Scientist: The target is a VOC domain-containing protein: MACRIGELVLECRDPEVLARFWCEVLGFVVLEREAGEWVEIGTPEGFGGPQPTLFFSRRDEPRPGKSRLHIDVNATDRDQAAELERLLALGARPADVGQTGEESWHVLADPEGNEFCLLKARIDPL

The starting nanobody, numbered sequentially along its chain, is: QVQLVESGGGVVQPGRSLRLSCAASGFTISSYNVGWYRQAPGKQRELVARIYRRTGLINYADSVKGRFTISRDNSKNTMYLQMNSLKPEDTAVYYCAASERGKGGGRYFHWGQGTQVTVSS

Here is the predicted structure of the unmutated complex.
Amino acid sequence: MACRIGELVLECRDPEVLARFWCEVLGFVVLEREAGEWVEIGTPEGFGGPQPTLFFSRRDEPRPGKSRLHIDVNATDRDQAAELERLLALGARPADVGQTGEESWHVLADPEGNEFCLLKARIDPL
Amino acid sequence: QVQLVESGGGVVQPGRSLRLSCAASGFTISSYNVGWYRQAPGKQRELVARIYRRTGLINYADSVKGRFTISRDNSKNTMYLQMNSLKPEDTAVYYCAASERGKGGGRYFHWGQGTQVTVSS
């Protein structure tokens, strides 16, 4: 038997802004919140469901450097180009991390500048 | 001192119904995420149903969807599990639970002592 990833804790300046963005990106819902301090999002099954929950925890102090972990996502109902258009409309921005343009993935930033990737493959929805 | 006391368990025939109650003291159930878990012999404890306090979102295990209904009565500080169309697979000790989050994202559970439900001919 092994562990499962139950939750990812993500420090941020504005948990409500990030929670709204990632709910739209992932089709997640808000599970729980403490106003001004944190928001937990996940699938409708909640904690222990088919995917880990995301817990956005407010932190006011700047951290040096970029995050060492970022989320990679895949489209479930459209091709990568159409999904890119959707993500940009939700407020994602292209990010330049030295890619040449020949890569099969897109590097994006969330509303707080945290980098993530939209990968090429289409996968089944949950 | 948070306390949860389950009641309403028993032995019933397949196809029948039971209603479990969980009386809370030392806290207000609307201030916590509350739910029912069960543990059959030789198995790990599993979620049956949960109510998230703030959103009101309710989760059910797939094995009980459409048969079980969780509810709460805040005026009595009591949570319920209505269990319909019971099957032998539902035989377990049923625990009510209340959970809360720590500032660092931790999750804390308070458990009742459990009530036995046995579904057999």
């Amino acid at each position: 038997m092994a562990c499962r990833i139950g939750e990812l804790v993500l420090e941020c300046r504005d948990p409500e802004v990030l929670a709204r963005f990632w709910c739209e990106v992932l089709g997640f819902v808000v599970l729980e919140r403490e106003a001004g301090e944190w928001v937990e999002i996940g699938t409708p099954e909640g904690f222990g469901g088919p995917q880990p929950t995301l817990f956005f925890s407010r932190r006011d102090e700047p951290r040096p450097g970029k995050s060492r972990l970022h989320i990679d996502v895949n489209a479930t109902d459209r091709d990568q180009a159409a999904e890119l258009e959707r993500l940009l409309a939700l407020g994602a921005r292209p990010a330049d991390v030295g890619q040449t343009g020949e890569e099969s993935w897109h590097v994006l930033a969330d509303p707080e500048g945290n980098e993530f990737c939209l990968l090429k493959a289409r996968i089944d929805p949950l | 001192q948070v306390q949860l006391v389950e009641s309403g368990g028993g032995v019933v025939q397949p196809g029948r119904s039971l209603r479990l109650s969980c009386a809370a003291s030392g806290f207000t159930i609307s201030s916590y995420n509350v739910g029912w878990y069960r543990q059959a012999p030789g198995k790990q404890r599993e979620l049956v149903a949960r109510i998230y306090r703030r959103t009101g979102l309710i989760n059910y295990a797939d094995s009980v969807k459409g048969r079980f209904t969780i509810s709460r009565d805040n005026s009595k500080n009591t949570m319920y599990l209505q269990m319909n169309s019971l099957k032998p697979e539902d035989t377990a000790v049923y625990y009510c639970a209340a959970s809360e989050r720590g500032k660092g994202g931790g999750r804390y559970f308070h458990w009742g002592q459990g009530t036995q439900v046995t579904v057999s001919s």

All structures and outcomes here are computed predictions, not measurements.

The binder's CDR3 residue Arg107 forms salt bridges with target Glu7 and Glu40 and rests against Phe47. Is Arg107Leu predicted to be a gain-of-affinity substitution?

Colleague: No, it reduces predicted affinity, so the starting design remains the incumbent. The leucine cannot be placed reliably, but losing the positive charge that pairs with those glutamates is a likely cause.

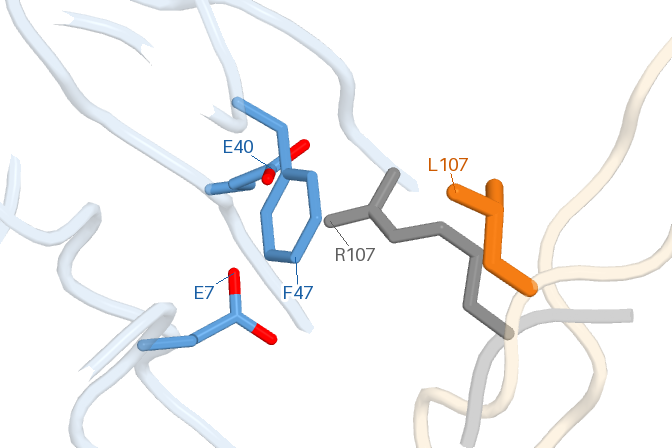
Arg107Leu, with the old side chain gray, the new one orange, and target Glu7, Glu40 and Phe47 blue. The close-ups each come from a single predicted structure, whose polar contacts are dashed; the text goes by what most predictions agree on, which may be fewer bonds.

Scientist: Binder Arg101 pairs with the same glutamates and lies against target Trp38 and Phe55. Is the Arg101Lys design a weaker or stronger predicted partner?

Colleague: Weaker, it appears from the prediction, so Arg101 stays. The new contacts are uncertain. Since lysine keeps the charge, the site may need arginine's flat guanidinium group, which can bridge carboxylates and stack on aromatic rings.

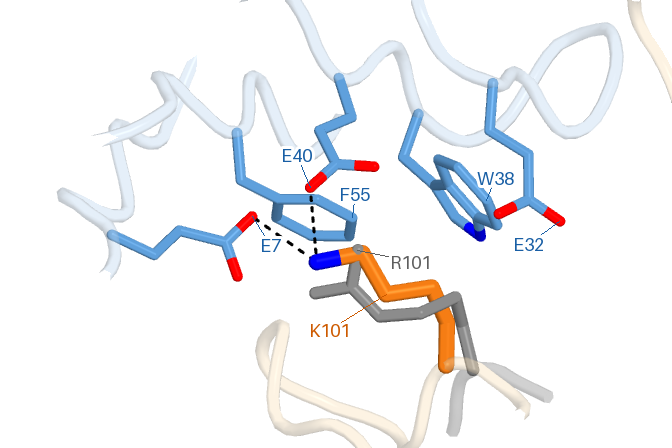
Arg101Lys with target Glu7, Trp38, Glu40 and Phe55.

Scientist: Binder Gly105, also in CDR3, only grazes target Glu7 and Phe55. Does Gly105Ile do anything to modelled binding at all?

Colleague: Yes, it weakens it in the model, and glycine stays. No dependable structure emerges, though a bulky, branched residue might crowd the loop or restrict its backbone.

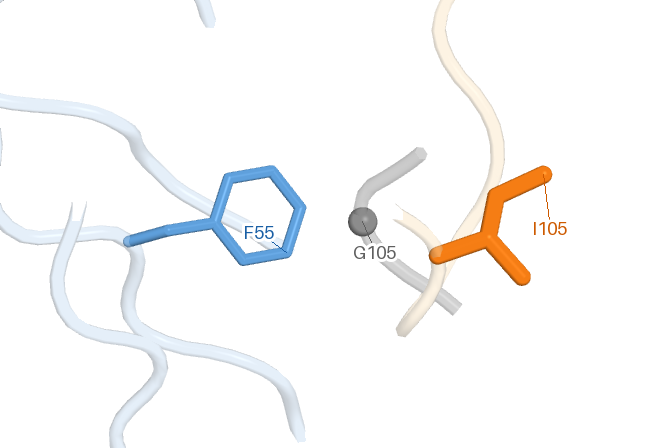
Gly105Ile with target Phe55.

Scientist: In CDR2, binder Thr55 sits against target Val30 and Leu31 and hydrogen-bonds to the Leu31 backbone. Relative to the incumbent, is Thr55Gln predicted to bind more tightly or more loosely?

Colleague: Neither; computed affinity roughly matches, so threonine stays. Glutamine's placement is unresolved, leaving this tolerance unexplained.

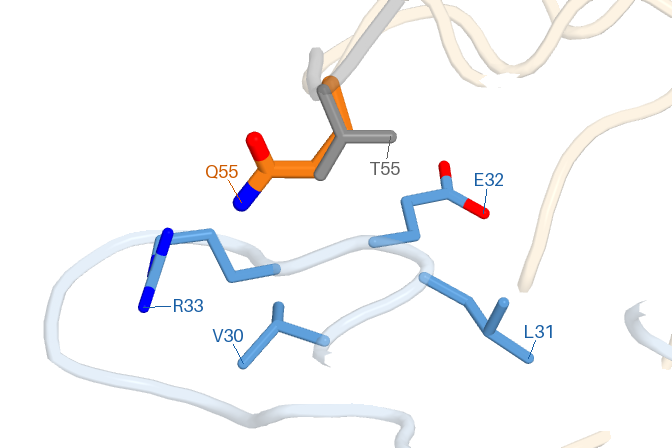
Thr55Gln with target Val30, Leu31, Glu32 and Arg33.

Scientist: Binder Arg53, in CDR2, makes a salt bridge with target Glu32. Good or bad for predicted binding: Arg53Ser?

Colleague: Good, by a large predicted margin, and this design becomes the incumbent. Serine hydrogen-bonds to the same glutamate. A short polar side chain may fit here with less strain than a long, flexible one, outweighing the lost charge pair.

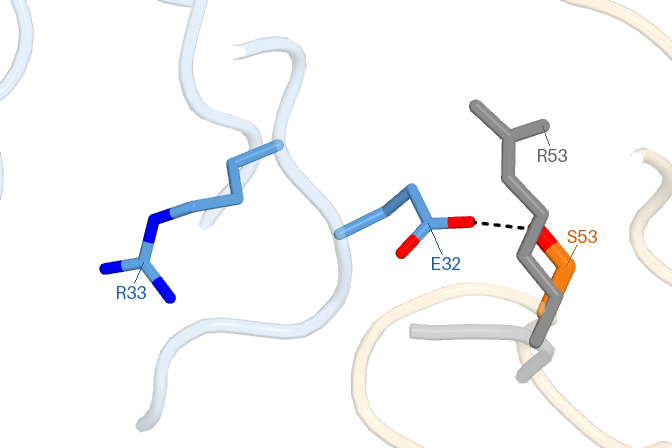
Arg53Ser with target Glu32 and Arg33.

Scientist: Binder Thr55 still contacts target Leu31 and bonds to its backbone, while its own backbone now bonds to target Glu32. If I drop Thr55Asn from the panel, would I miss a better predicted binder?

Colleague: No, drop it; predicted binding declines sharply. There is no trustworthy pose, but asparagine may be unable to reproduce threonine's hydroxyl and methyl contacts. That inference is tentative, because glutamine is tolerated in the starting design.

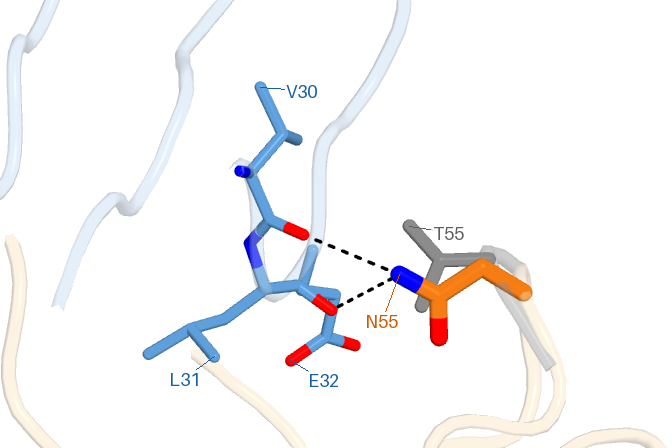
Thr55Asn with target Val30, Leu31 and Glu32.

Scientist: With those same threonine contacts at stake, is Thr55Ser a gain-of-affinity substitution in the model?

Colleague: No, it reduces modelled affinity, so Thr55 remains. Serine keeps the hydrogen bond to the target's Leu31 backbone but loses the packing there and the bond to Glu32. Threonine's methyl group probably helps seat the loop, at least in this incumbent.

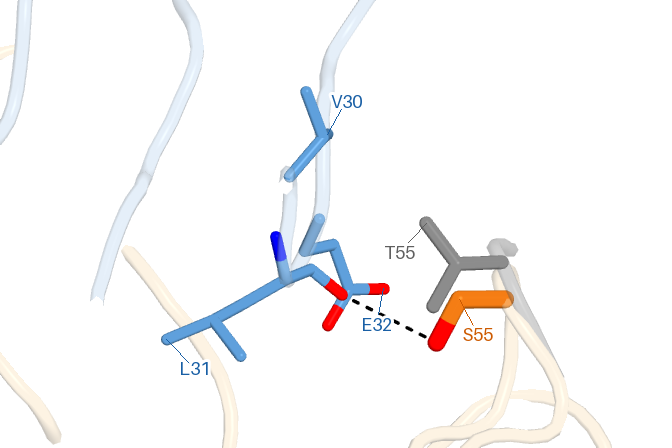
Thr55Ser with target Val30, Leu31 and Glu32.

Scientist: Next door, binder Arg54 leans on target Glu32 and hydrogen-bonds to it through its own backbone. Is the Arg54Ser design expected to be a weaker or stronger partner?

Colleague: Stronger, the prediction suggests, making it the incumbent, with both serines. Ser54 hydrogen-bonds to the backbone of target Arg33, although binder Ser53 loses its bond to target Glu32. A small residue may approach this strand more easily, and it removes a positive charge near the target's arginine.

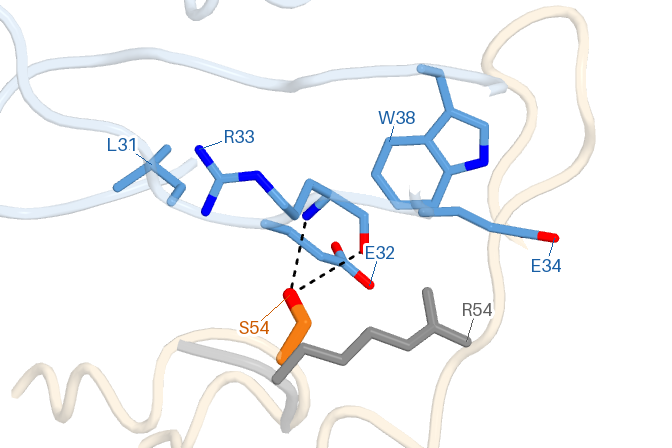
Arg54Ser with target Leu31, Glu32, Arg33, Glu34 and Trp38.

Scientist: In CDR3, binder Gly104 brushes target Val9 and Phe55. Does Gly104Lys do anything to computed binding?

Colleague: Not really, it's predicted to be neutral and isn't carried forward. Lysine only skims those residues and target Ser57, while binder Lys103 loses a hydrogen bond to the target's Arg58 backbone. The added side chain seems to find little to hold.

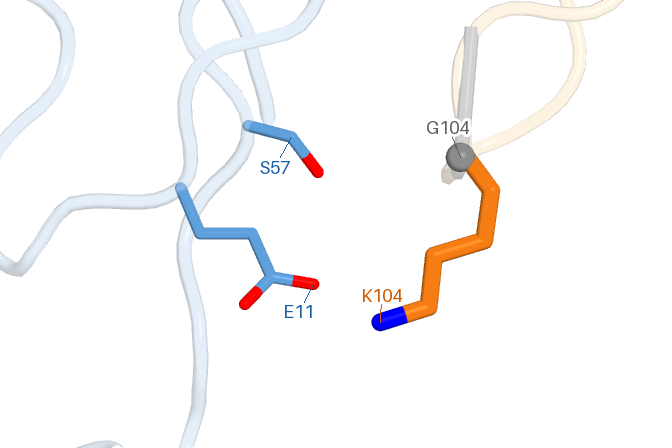
Gly104Lys with target Glu11 and Ser57.

Scientist: Binder Asn59, in CDR2, meets a target loop, hydrogen-bonding to the Pro44 backbone and resting against Glu45. Is Asn59Arg a tighter or looser predicted binder than the incumbent?

Colleague: Much looser, by prediction, so asparagine stays. Arginine's contacts can't be assigned with confidence. Despite the nearby negative charge, it may be too long to preserve the close fit to the loop's backbone.

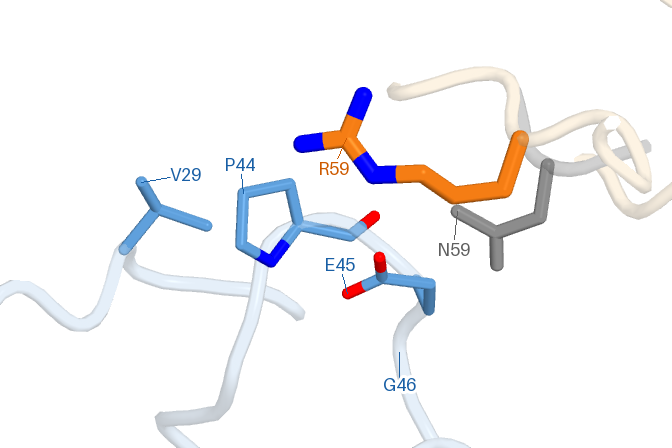
Asn59Arg with target Val29, Pro44, Glu45 and Gly46.

Scientist: In CDR1, binder Asn33 hydrogen-bonds to target Glu32. Good or bad for modelled binding: Asn33Thr?

Colleague: Good, in the model, and it joins both serines in the new incumbent. Threonine keeps that bond, binder Ser53 regains its own to Glu32, and binder Tyr52 settles against target Gly46. Meanwhile, binder Lys103 loses its salt bridge with target Glu37 and hydrogen bonds with Ser57 and Arg58. A better fit around CDR2 plausibly outweighs those losses.

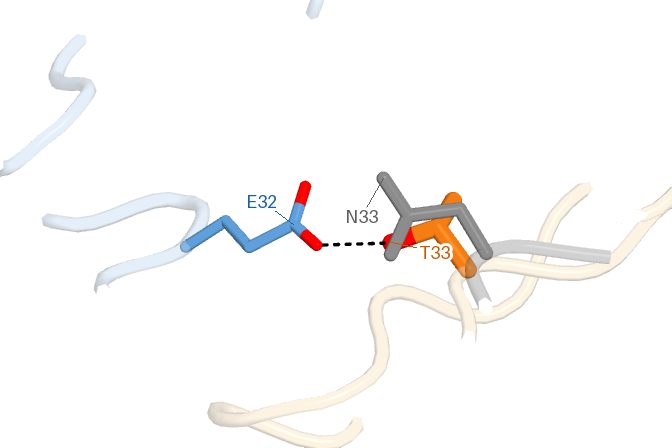
Asn33Thr with target Glu32.

Scientist: Binder Tyr108, in CDR3, has no persistent contact with the target. Would dropping Tyr108Thr mean missing a better predicted binder?

Colleague: No, it is expected to bind about the same, and the incumbent stands. Threonine makes no lasting contact either, which probably explains the result. Binder Lys103 recovers its contacts with target Glu37, Ser57 and Arg58, without evident benefit.

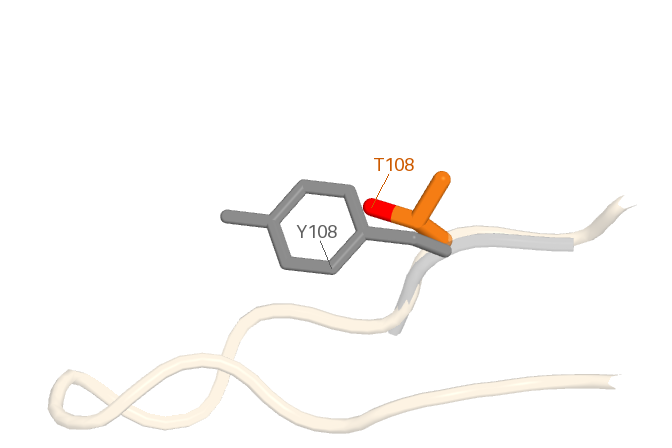
Tyr108Thr, with no target residue close enough to be drawn.

Scientist: Binder Arg50, in CDR2, hydrogen-bonds to the backbone of target Glu45 and Phe47. Is Arg50Tyr computed to be a gain-of-affinity substitution?

Colleague: No, it greatly reduces computed affinity, so arginine stays. Tyrosine bonds to the backbone of the same residues. Binder Leu57 gains packing against target Leu31, and binder Lys103 pairs with target Glu37, but binder Asn59 loses its bond to target Pro44. The rigid ring may disturb the fit against that loop, though the contacts don't explain so large a decline.

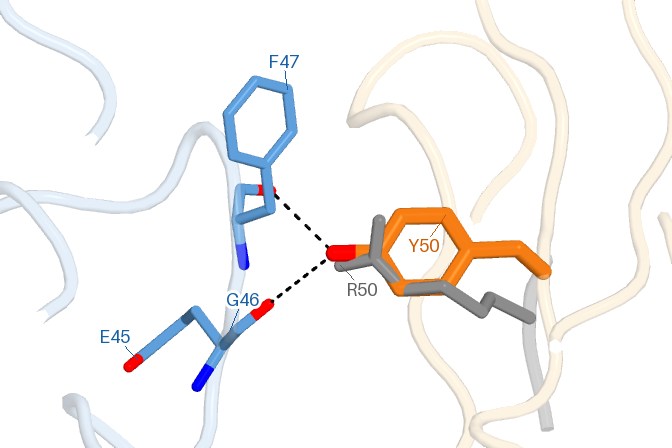
Arg50Tyr with target Glu45, Gly46 and Phe47.

Scientist: Binder Gly104 now lightly contacts target Val9, Phe55 and Ser57. Is the Gly104Tyr design a weaker or stronger partner in the model?

Colleague: Apparently neither; predicted binding is similar, and glycine stays. Tyrosine lies against target Arg59, and binder Lys103 regains its contacts with target Glu37, Ser57 and Arg58. However, binder Arg107 loses its salt bridge to target Glu7, so gains and losses may cancel.

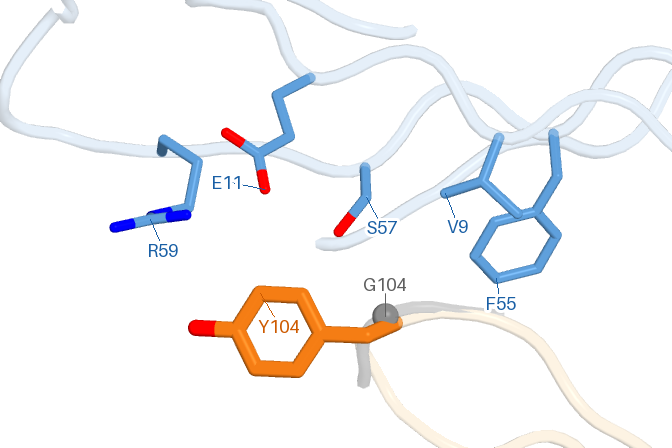
Gly104Tyr with target Val9, Glu11, Phe55, Ser57 and Arg59.

Scientist: Binder Ser54 hydrogen-bonds to the target's Arg33 backbone. Relative to the incumbent, is Ser54Leu a tighter or looser predicted binder?

Colleague: Looser, by prediction, so serine stays. Leucine trades that bond for packing against Arg33. Binder Arg50 gains packing with target Phe47, while binder Thr55 loses it with target Val30. With arginine and leucine both trailing serine, this position seems to prefer a small polar residue.

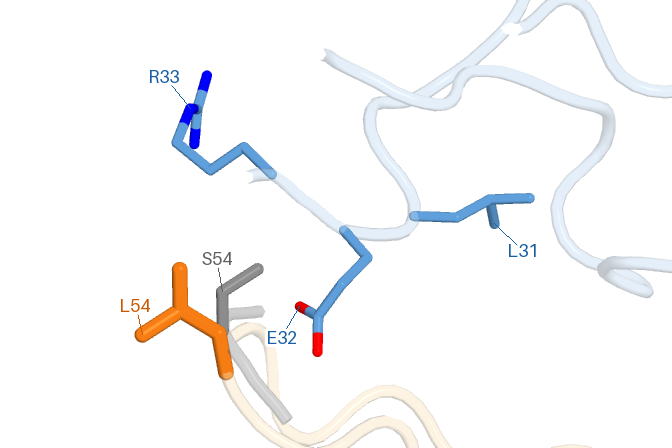
Ser54Leu with target Leu31, Glu32 and Arg33.

Scientist: Which design is best overall?

Colleague: The one carrying Asn33Thr, Arg53Ser and Arg54Ser. It is predicted to bind far better than the start, with moderate confidence in the modelled interface. Its sequence is: QVQLVESGGGVVQPGRSLRLSCAASGFTISSYTVGWYRQAPGKQRELVARIYSSTGLINYADSVKGRFTISRDNSKNTMYLQMNSLKPEDTAVYYCAASERGKGGGRYFHWGQGTQVTVSS

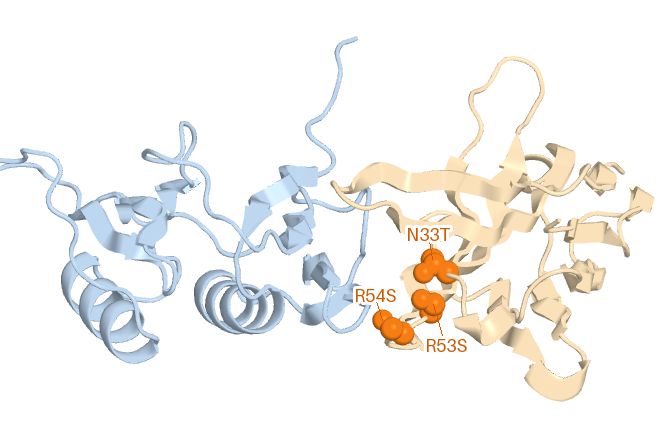
The final complex, with the target pale blue, the binder pale orange, and the side chains that differ from the start as orange spheres.

Scientist: So what does this target want from a binder?

Colleague: Along the target strand from Val30 to Arg33, the predictions favor small hydroxyl-bearing side chains. Binder Thr33 and Ser53 hydrogen-bond to target Glu32, binder Ser54 reaches the target's Arg33 backbone, and binder Thr55 combines a backbone hydrogen bond with packing against target Val30 and Leu31.

Opposite target Glu7 and Glu40 and their aromatic neighbors, they favor arginines at binder positions 101 and 107. Against the target loop from Pro44 to Phe47, they favor keeping binder Arg50 and Asn59 as partners for its backbone. Binder Tyr52 spans that loop and the strand, although no substitution tests it.

In the binder, the predictions argue against arginine at 53, 54 or 59, leucine at 54 or 107, asparagine or serine at 55, tyrosine at 50, lysine at 101 and isoleucine at 105. Positions 104 and 108 accept the substitutions tried without gain. A nearby target glutamate is not enough reason to add positive charge, because the side chain's length and shape also appear to matter.